# Side-chain substitutions in a nanobody against a RidA family protein

A surface that mixes small nonpolar residues with charged ones poses a chemical problem: a binder must cover the former without leaving the latter cut off from both water and a partner. Such a site, formed by two helical stretches and adjoining loops, was examined on a RidA family protein from Hyphomicrobiales. Nothing was measured in the laboratory; structures and outcomes were all computed.

Target sequence: MNIQRINTRNLPHRGDSVTWNGCVHLSGIMPSDETVSIAEQTADVLREIEAQLANAGTSKAALISATVWLADLDRDFEGFNAVWRGWVDRDNLPARACVQAKLHGKGLLEIAAIAATPPV

Starting nanobody: EVQLQASGGGLVQPGGSLRLSCAASGIDLSNSVMSWYRQAPGKQREVVATIVNGRIPLYQDSVEGRFTISRDMAKNTVYLQMNSLKPEDTAVYFCNAVDLRHPTIEYWGQGTQVTVSS

Modelled complex:
């Protein structure tokens, strides 16, 4: 059983990603600047998702699913979704859930993503 | 009241260029998500380019490198510079805005026709 783990930030409680059985599982990604708009926070999170997928040998074209948590769904859905639509690979849309949750800290969103890897 | 006025469409030969303009009123470009969409006959409307808060551009893969989204804050206008146009770019182009002060509301401008044919 080959489980590949990436933890470039050396956090004591979670890694960046875990790859097993052809799937890359990203930890939840939160914005680095909690003071900016939902649109800027979304763009930041999506850029980080791309970076972590690349580190794990894949890309957004291989996204399988994305779970999106918004701190305030009614207020922020359209601003989030406008940025998401501009970013997502239109030819390879993932399964997506977008729901409200109480988030740690003051960030407006968090996203957890799963992507496929090419077979070895 | 938010209003979006799209213009600049026309007929152009393959390889040619056009610049679309979206003049906005009632919305602050620095606090908005502005996008260009297009709709070809018989197809669903699709995003082409997005500019986040007037600063961060995002592009559909099929247009990246050929199209550039930009803005002029003094004119409160968003542009789409379209270079190296292909017949596949033929569509009605629409300006779209989400005002982050009132993000439950999405605004659409009237379309402008772009036709790329020899």

Numbering is sequential along each chain, not by an antibody scheme. Residues belong to the nanobody unless assigned to the target. Each variant was built on, and compared with, the best design so far.

## 1. V52M+L58Y

This variant was predicted to bind far less tightly than the starting design. In CDR2, V52 had nestled against target A39, E40 and V83, and L58 against target G86. Both replacements were larger and may have crowded the interface, but no reliable complex emerged to test that idea.

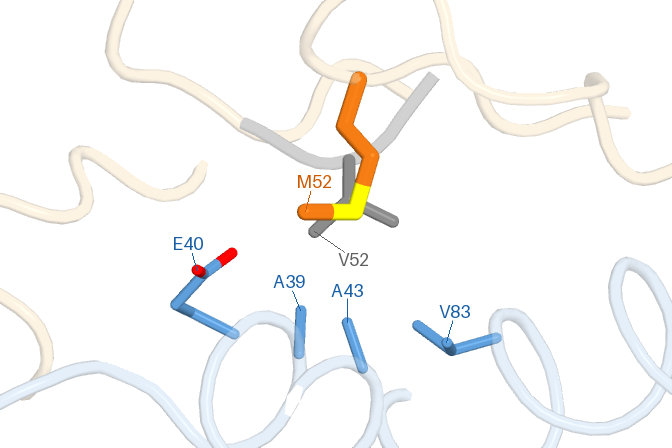
V52M beside target A39, E40, A43 and V83, with the old side chain gray, the new one orange and target residues blue. Here and below, any dashes link polar atoms that lie close in one sampled model; a bond that most other predictions lack is treated as absent in the text.

## 2. V52L+Y59V

V52L+Y59V probably left binding much weaker, according to the prediction. Leucine lengthened the side chain facing target A39 and V83, while valine removed a ring that had only grazed target G86. The binder could not be placed with confidence. A snug space around V52 would explain both results so far, although neither isolated it.

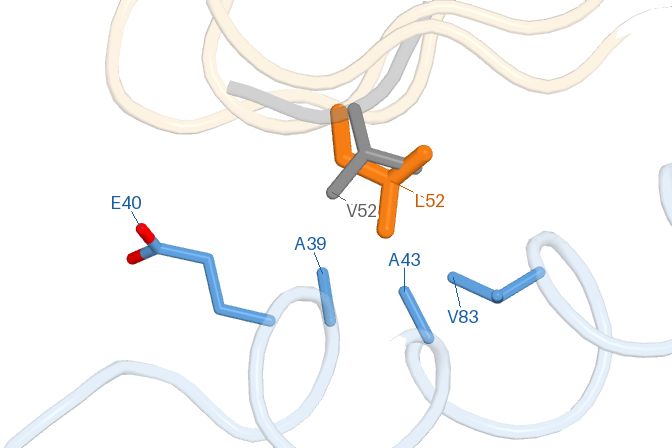
V52L with target A39, E40, A43 and V83.

## 3. N53H+L100K

For N53H+L100K, predicted binding was sharply down. N53 in CDR2 had hydrogen-bonded to target S37 and E40, and L100 in CDR3 had covered target A39. The variant altered that polar arrangement and brought a charge toward a methyl group, and its pose was uncertain.

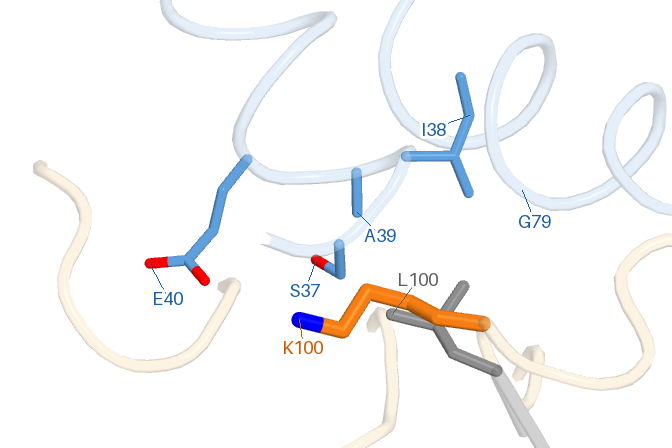
L100K, laid onto the earlier design's pose, near target S37, I38, A39, E40 and G79.

## 4. I56F+L58F+T104S

This variant was predicted to bind more tightly and became the best design so far. In CDR2, F56 lay against target A43 and R47, which isoleucine had only brushed. F58 reached target A43, R47 and W87, whereas leucine had met target G86. S104 stayed at the margin near target E78, and N53 lost its hydrogen bond to target S37. Aromatic rings suit arginine and tryptophan neighbors, a plausible source of the gain, though no single substitution could be credited.

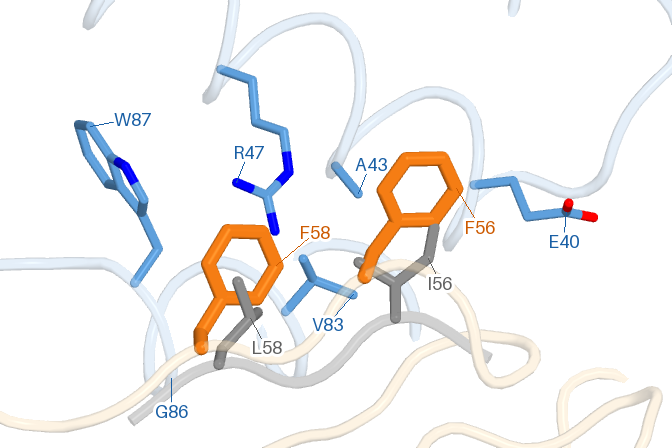
L58F and I56F among target E40, A43, R47, V83, G86 and W87.

## 5. F58R+P103F

F58R+P103F probably weakened binding greatly, since the prediction no longer gave a dependable complex. Arginine replaced the ring contacting target A43, R47 and W87, where it might have been repelled by that R47. Phenylalanine also added bulk in CDR3, where P103 had touched target E78.

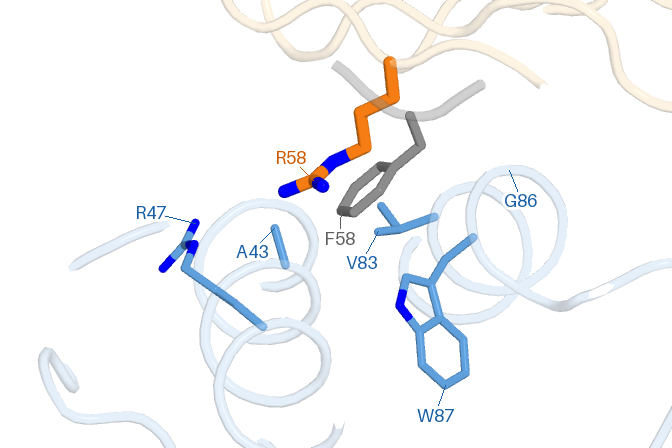
F58R with target A43, R47, V83, G86 and W87.

## 6. V33F+F58L+L100N

Computed binding was steeply down for V33F+F58L+L100N, with no trustworthy pose. V33 in CDR1 had fitted against target A82 and V83, where a ring may have lacked room. F58L gave up the aromatic contact with target W87, and L100N made the partner of target A39 polar. Their individual costs could not be separated.

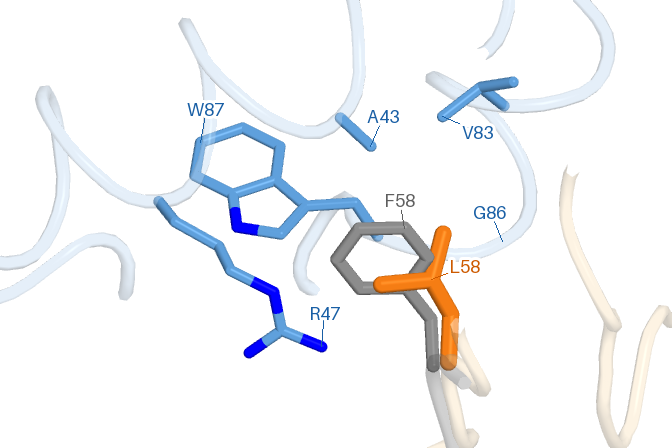
F58L, laid onto the earlier design's pose, near target A43, R47, V83, G86 and W87.

## 7. T50L+F56D+F58Y

This variant was expected to bind far less tightly than the best design so far. Leucine enlarged a CDR2 residue resting on target G86, aspartate replaced the ring over target A43 and R47, and tyrosine added a hydroxyl to the ring beside target W87. No convincing arrangement was found, so the possibility of aspartate pairing with target R47 remained unresolved.

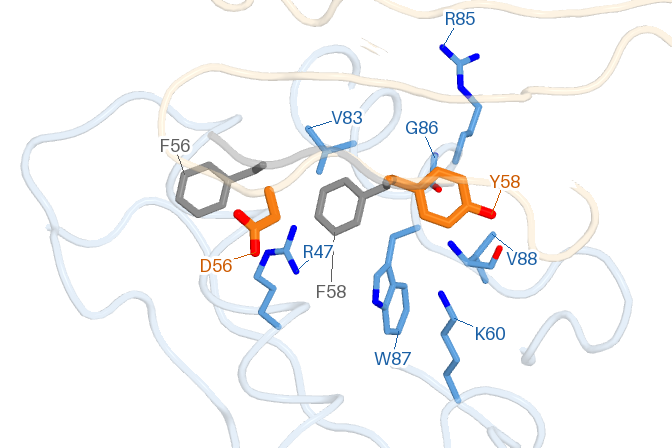
F58Y and F56D, laid onto the earlier design's pose, with target residues including R47, V83, G86 and W87.

## 8. T50V+V98L+P103Q

T50V+V98L+P103Q probably left predicted binding about as tight as before, and was not retained. V50 met target G86 as the similarly shaped threonine had. In CDR3, L98 kept target A82 and added E78, while Q103 traded the contact with target E78 for one with R75 and a hydrogen bond to the D74 backbone. Framework E46 also gained contact with target R90. The extra contacts brought no evident net benefit.

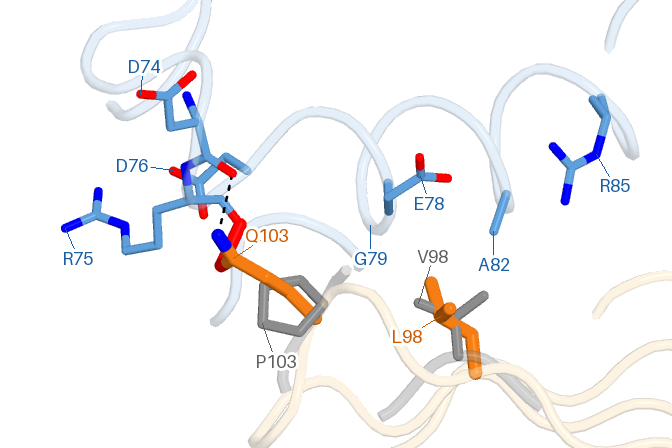
V98L and P103Q with target residues including D74, R75, E78 and A82.

## 9. N53P+F58E

For N53P+F58E, modelled binding was heavily down and the binder's position was unresolved. Proline removed the hydrogen bond to target E40 and restricted the CDR2 backbone. Glutamate put a charge where F58 had covered target A43 and W87, perhaps at a cost that nearby target R47 could not repay.

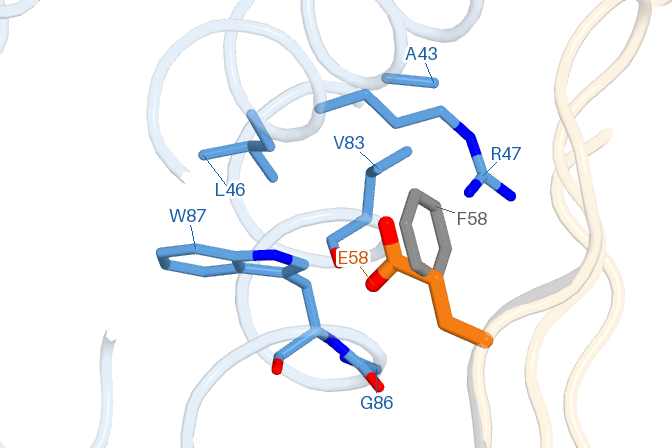
F58E, laid onto the earlier design's pose, near target A43, L46, R47, V83, G86 and W87.

## 10. L100K

Taken alone, L100K was predicted to bind far less tightly. Leucine had shielded target A39, and with lysine no credible complex formed. This single substitution showed that position 100 mattered, presumably because alanine offers a nonpolar contact but nothing to compensate a charge. It might also have sufficed to explain variant 3.

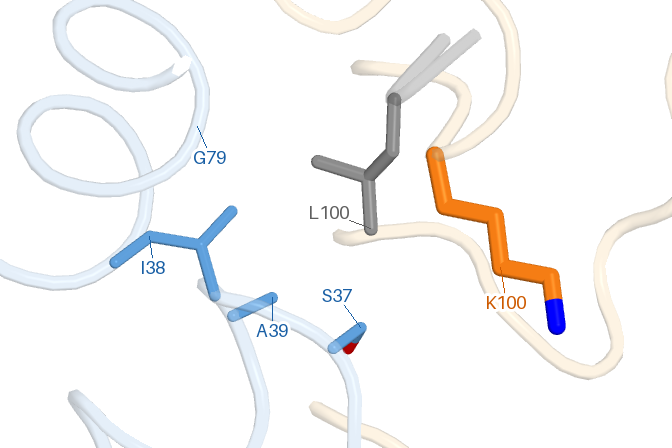
L100K with target S37, I38, A39 and G79.

## 11. V52H+F58T+P103H

V52H+F58T+P103H probably left the binder much weaker, as no well-defined complex was predicted. Histidine put a polar ring into the valine's place by target A39 and V83, and threonine shortened the side chain that had spanned target A43, R47 and W87. A second histidine replaced the proline beside target E78. Any of these could have contributed.

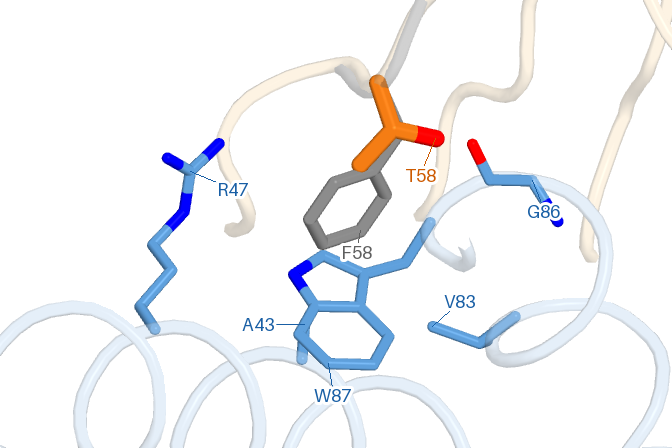
F58T, laid onto the earlier design's pose, near target A43, R47, V83, G86 and W87.

## 12. N53G+F56I

Predicted binding was up for N53G+F56I, which became the best design so far. G53 gave up the hydrogen bond and side-chain contact with target E40. The restored I56 touched target R47 but no longer A43. These losses did not explain the gain; glycine's flexibility or the reduced bulk may have let CDR2 settle more favorably.

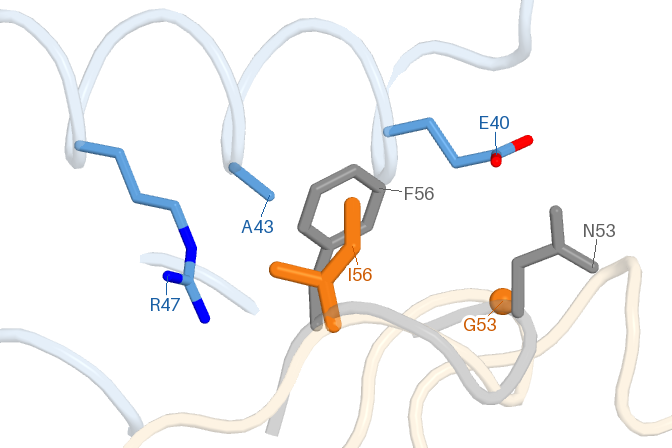
F56I and N53G with target E40, A43 and R47.

## 13. V98I+L100T

This variant was expected to bind far less tightly than the best design so far. I98 still met target A82 and T100 still met target A39, so the contacts did not account for the drop. Threonine is shorter and more polar than leucine and may have covered the alanine poorly, but a cost from V98I could not be excluded.

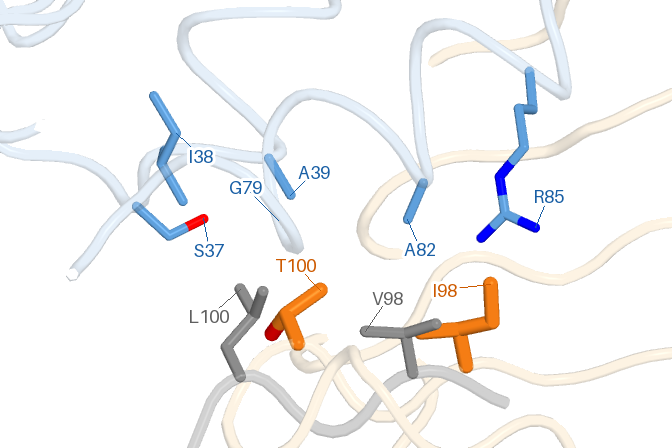
V98I and L100T with target residues including A39, G79 and A82.

## 14. G53T+I105V

G53T+I105V probably weakened binding severely, with the prediction yielding no settled pose. Neither G53 nor the CDR3 residue I105 had held a lasting contact with the target. An indirect effect on loop shape was therefore plausible, since branched threonine permits fewer backbone conformations than glycine.

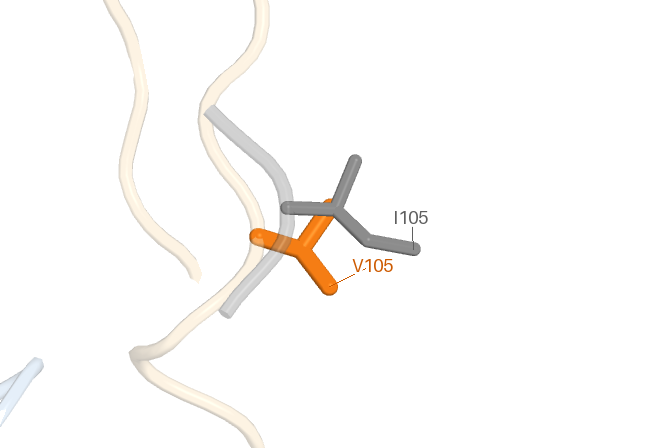
I105V, laid onto the earlier design's pose, with no target residue close enough to be drawn.

## 15. H102N

For H102N, computed binding was up, and it became the best design so far. This CDR3 position made no persistent contact with the target as either histidine or asparagine. The gain belonged to this substitution, but the contacts offered no explanation for it.

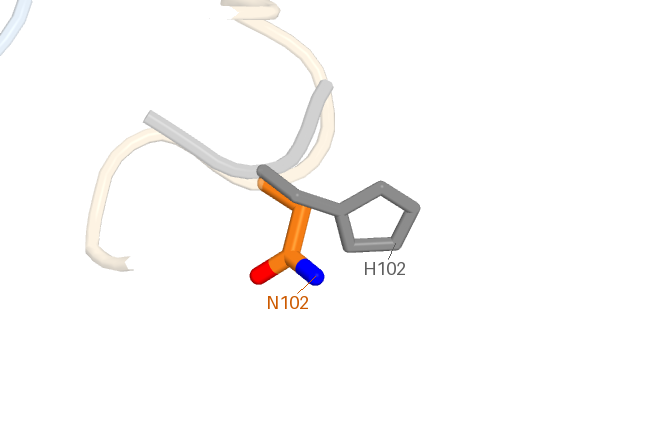
H102N, with no target residue close enough to be drawn.

## 16. G53N+I56F

This variant was predicted to bind less tightly than the best design so far. N53 regained its hydrogen bond to target E40, and F56 spread over target E40, A43 and R47. However, the backbone hydrogen bond from position 56 to target R47 disappeared. Neighboring R55 also lost its packing against target E40 and A43 and its salt bridge to target D44.

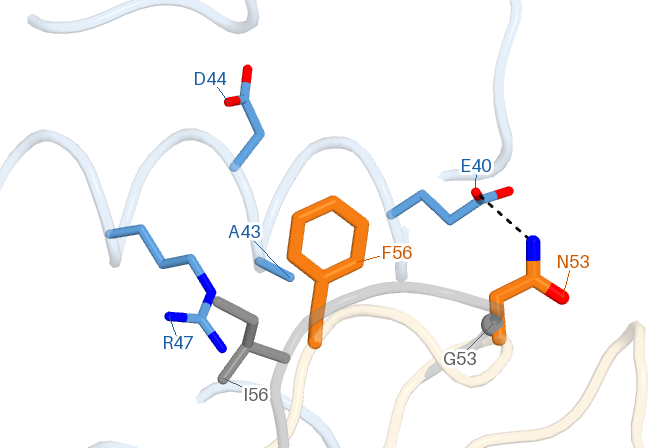
I56F and G53N with target E40, A43, D44 and R47.

## 17. I56F

I56F by itself probably left binding weaker, the prediction indicated. The ring contacted target A43 and R47, and T50 gained contact with target G86, but the same backbone hydrogen bond and R55 interactions were lost. Phenylalanine thus seemed to displace more useful contacts than it supplied. This suggested that variant 4 had gained through its other substitutions, and that F56I had helped variant 12.

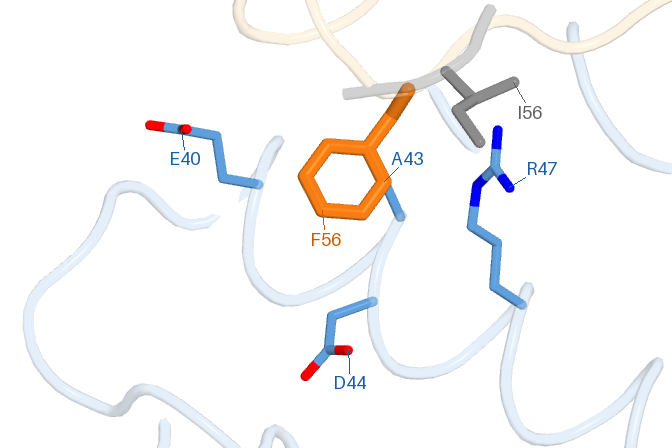
I56F with target E40, A43, D44 and R47.

## 18. P57N+F58L+L100I

Predicted binding was far down for P57N+F58L+L100I. N57 lacked the backbone hydrogen bond that P57 had made to target R47. F58 had by now spanned target A43, R47, V83, G86 and W87, of which leucine kept only G86 and W87, while I100 still touched target A39. R55 again lost its packing and its salt bridge to target D44. New contacts from I56 to target E40 and A43, and from framework Q60 to the target V88 backbone, apparently did not compensate.

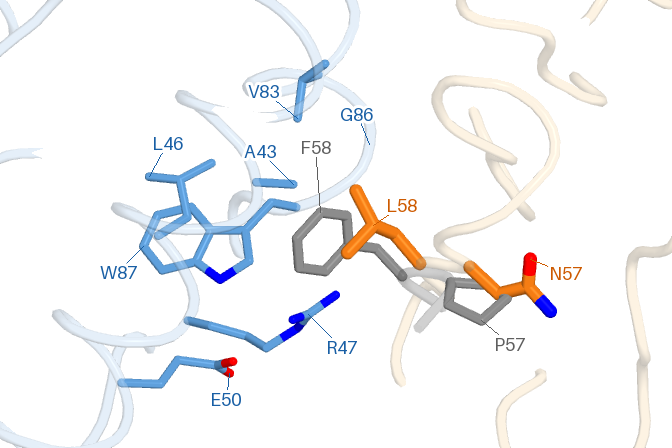
F58L and P57N with target residues including A43, R47, V83, G86 and W87.

## The final design and what the target favored

Variant 15 was the best overall. It carried N53G+L58F+H102N+T104S and was predicted to bind far more tightly than the starting design, with a confidently modelled interface.

Final nanobody: EVQLQASGGGLVQPGGSLRLSCAASGIDLSNSVMSWYRQAPGKQREVVATIVGGRIPFYQDSVEGRFTISRDMAKNTVYLQMNSLKPEDTAVYFCNAVDLRNPSIEYWGQGTQVTVSS

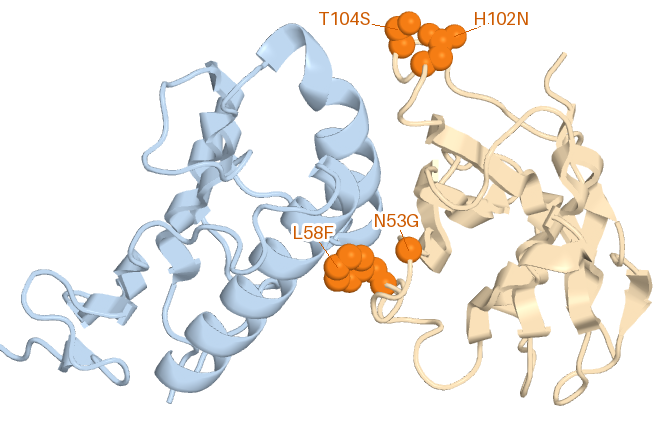
The final complex, with the target pale blue, the binder pale orange and side chains that differ from the start as orange spheres.

The predictions favored a nonpolar center: phenylalanine at 58 across target A43, R47, V83, G86 and W87, leucine at 100 over target A39, and compact valines at 33 and 52 against target V83. V47 and V98 covered target G86 and A82. Around this center, R55 paired with target E40 and D44, E106 paired with target R85, and the backbone of I56 and P57 hydrogen-bonded to target R47. Glycine at 53 and asparagine at 102 were favored despite lacking steady contacts.

Single substitutions argued against lysine at 100 and phenylalanine at 56. Larger residues at 33 or 52, and every replacement of F58, appeared only in combinations with much weaker predicted binding, so those cautions were less certain. Overall, the predictions favored keeping the nonpolar patches covered and avoiding bulk that disturbed the salt bridges and backbone hydrogen bonds of CDR2.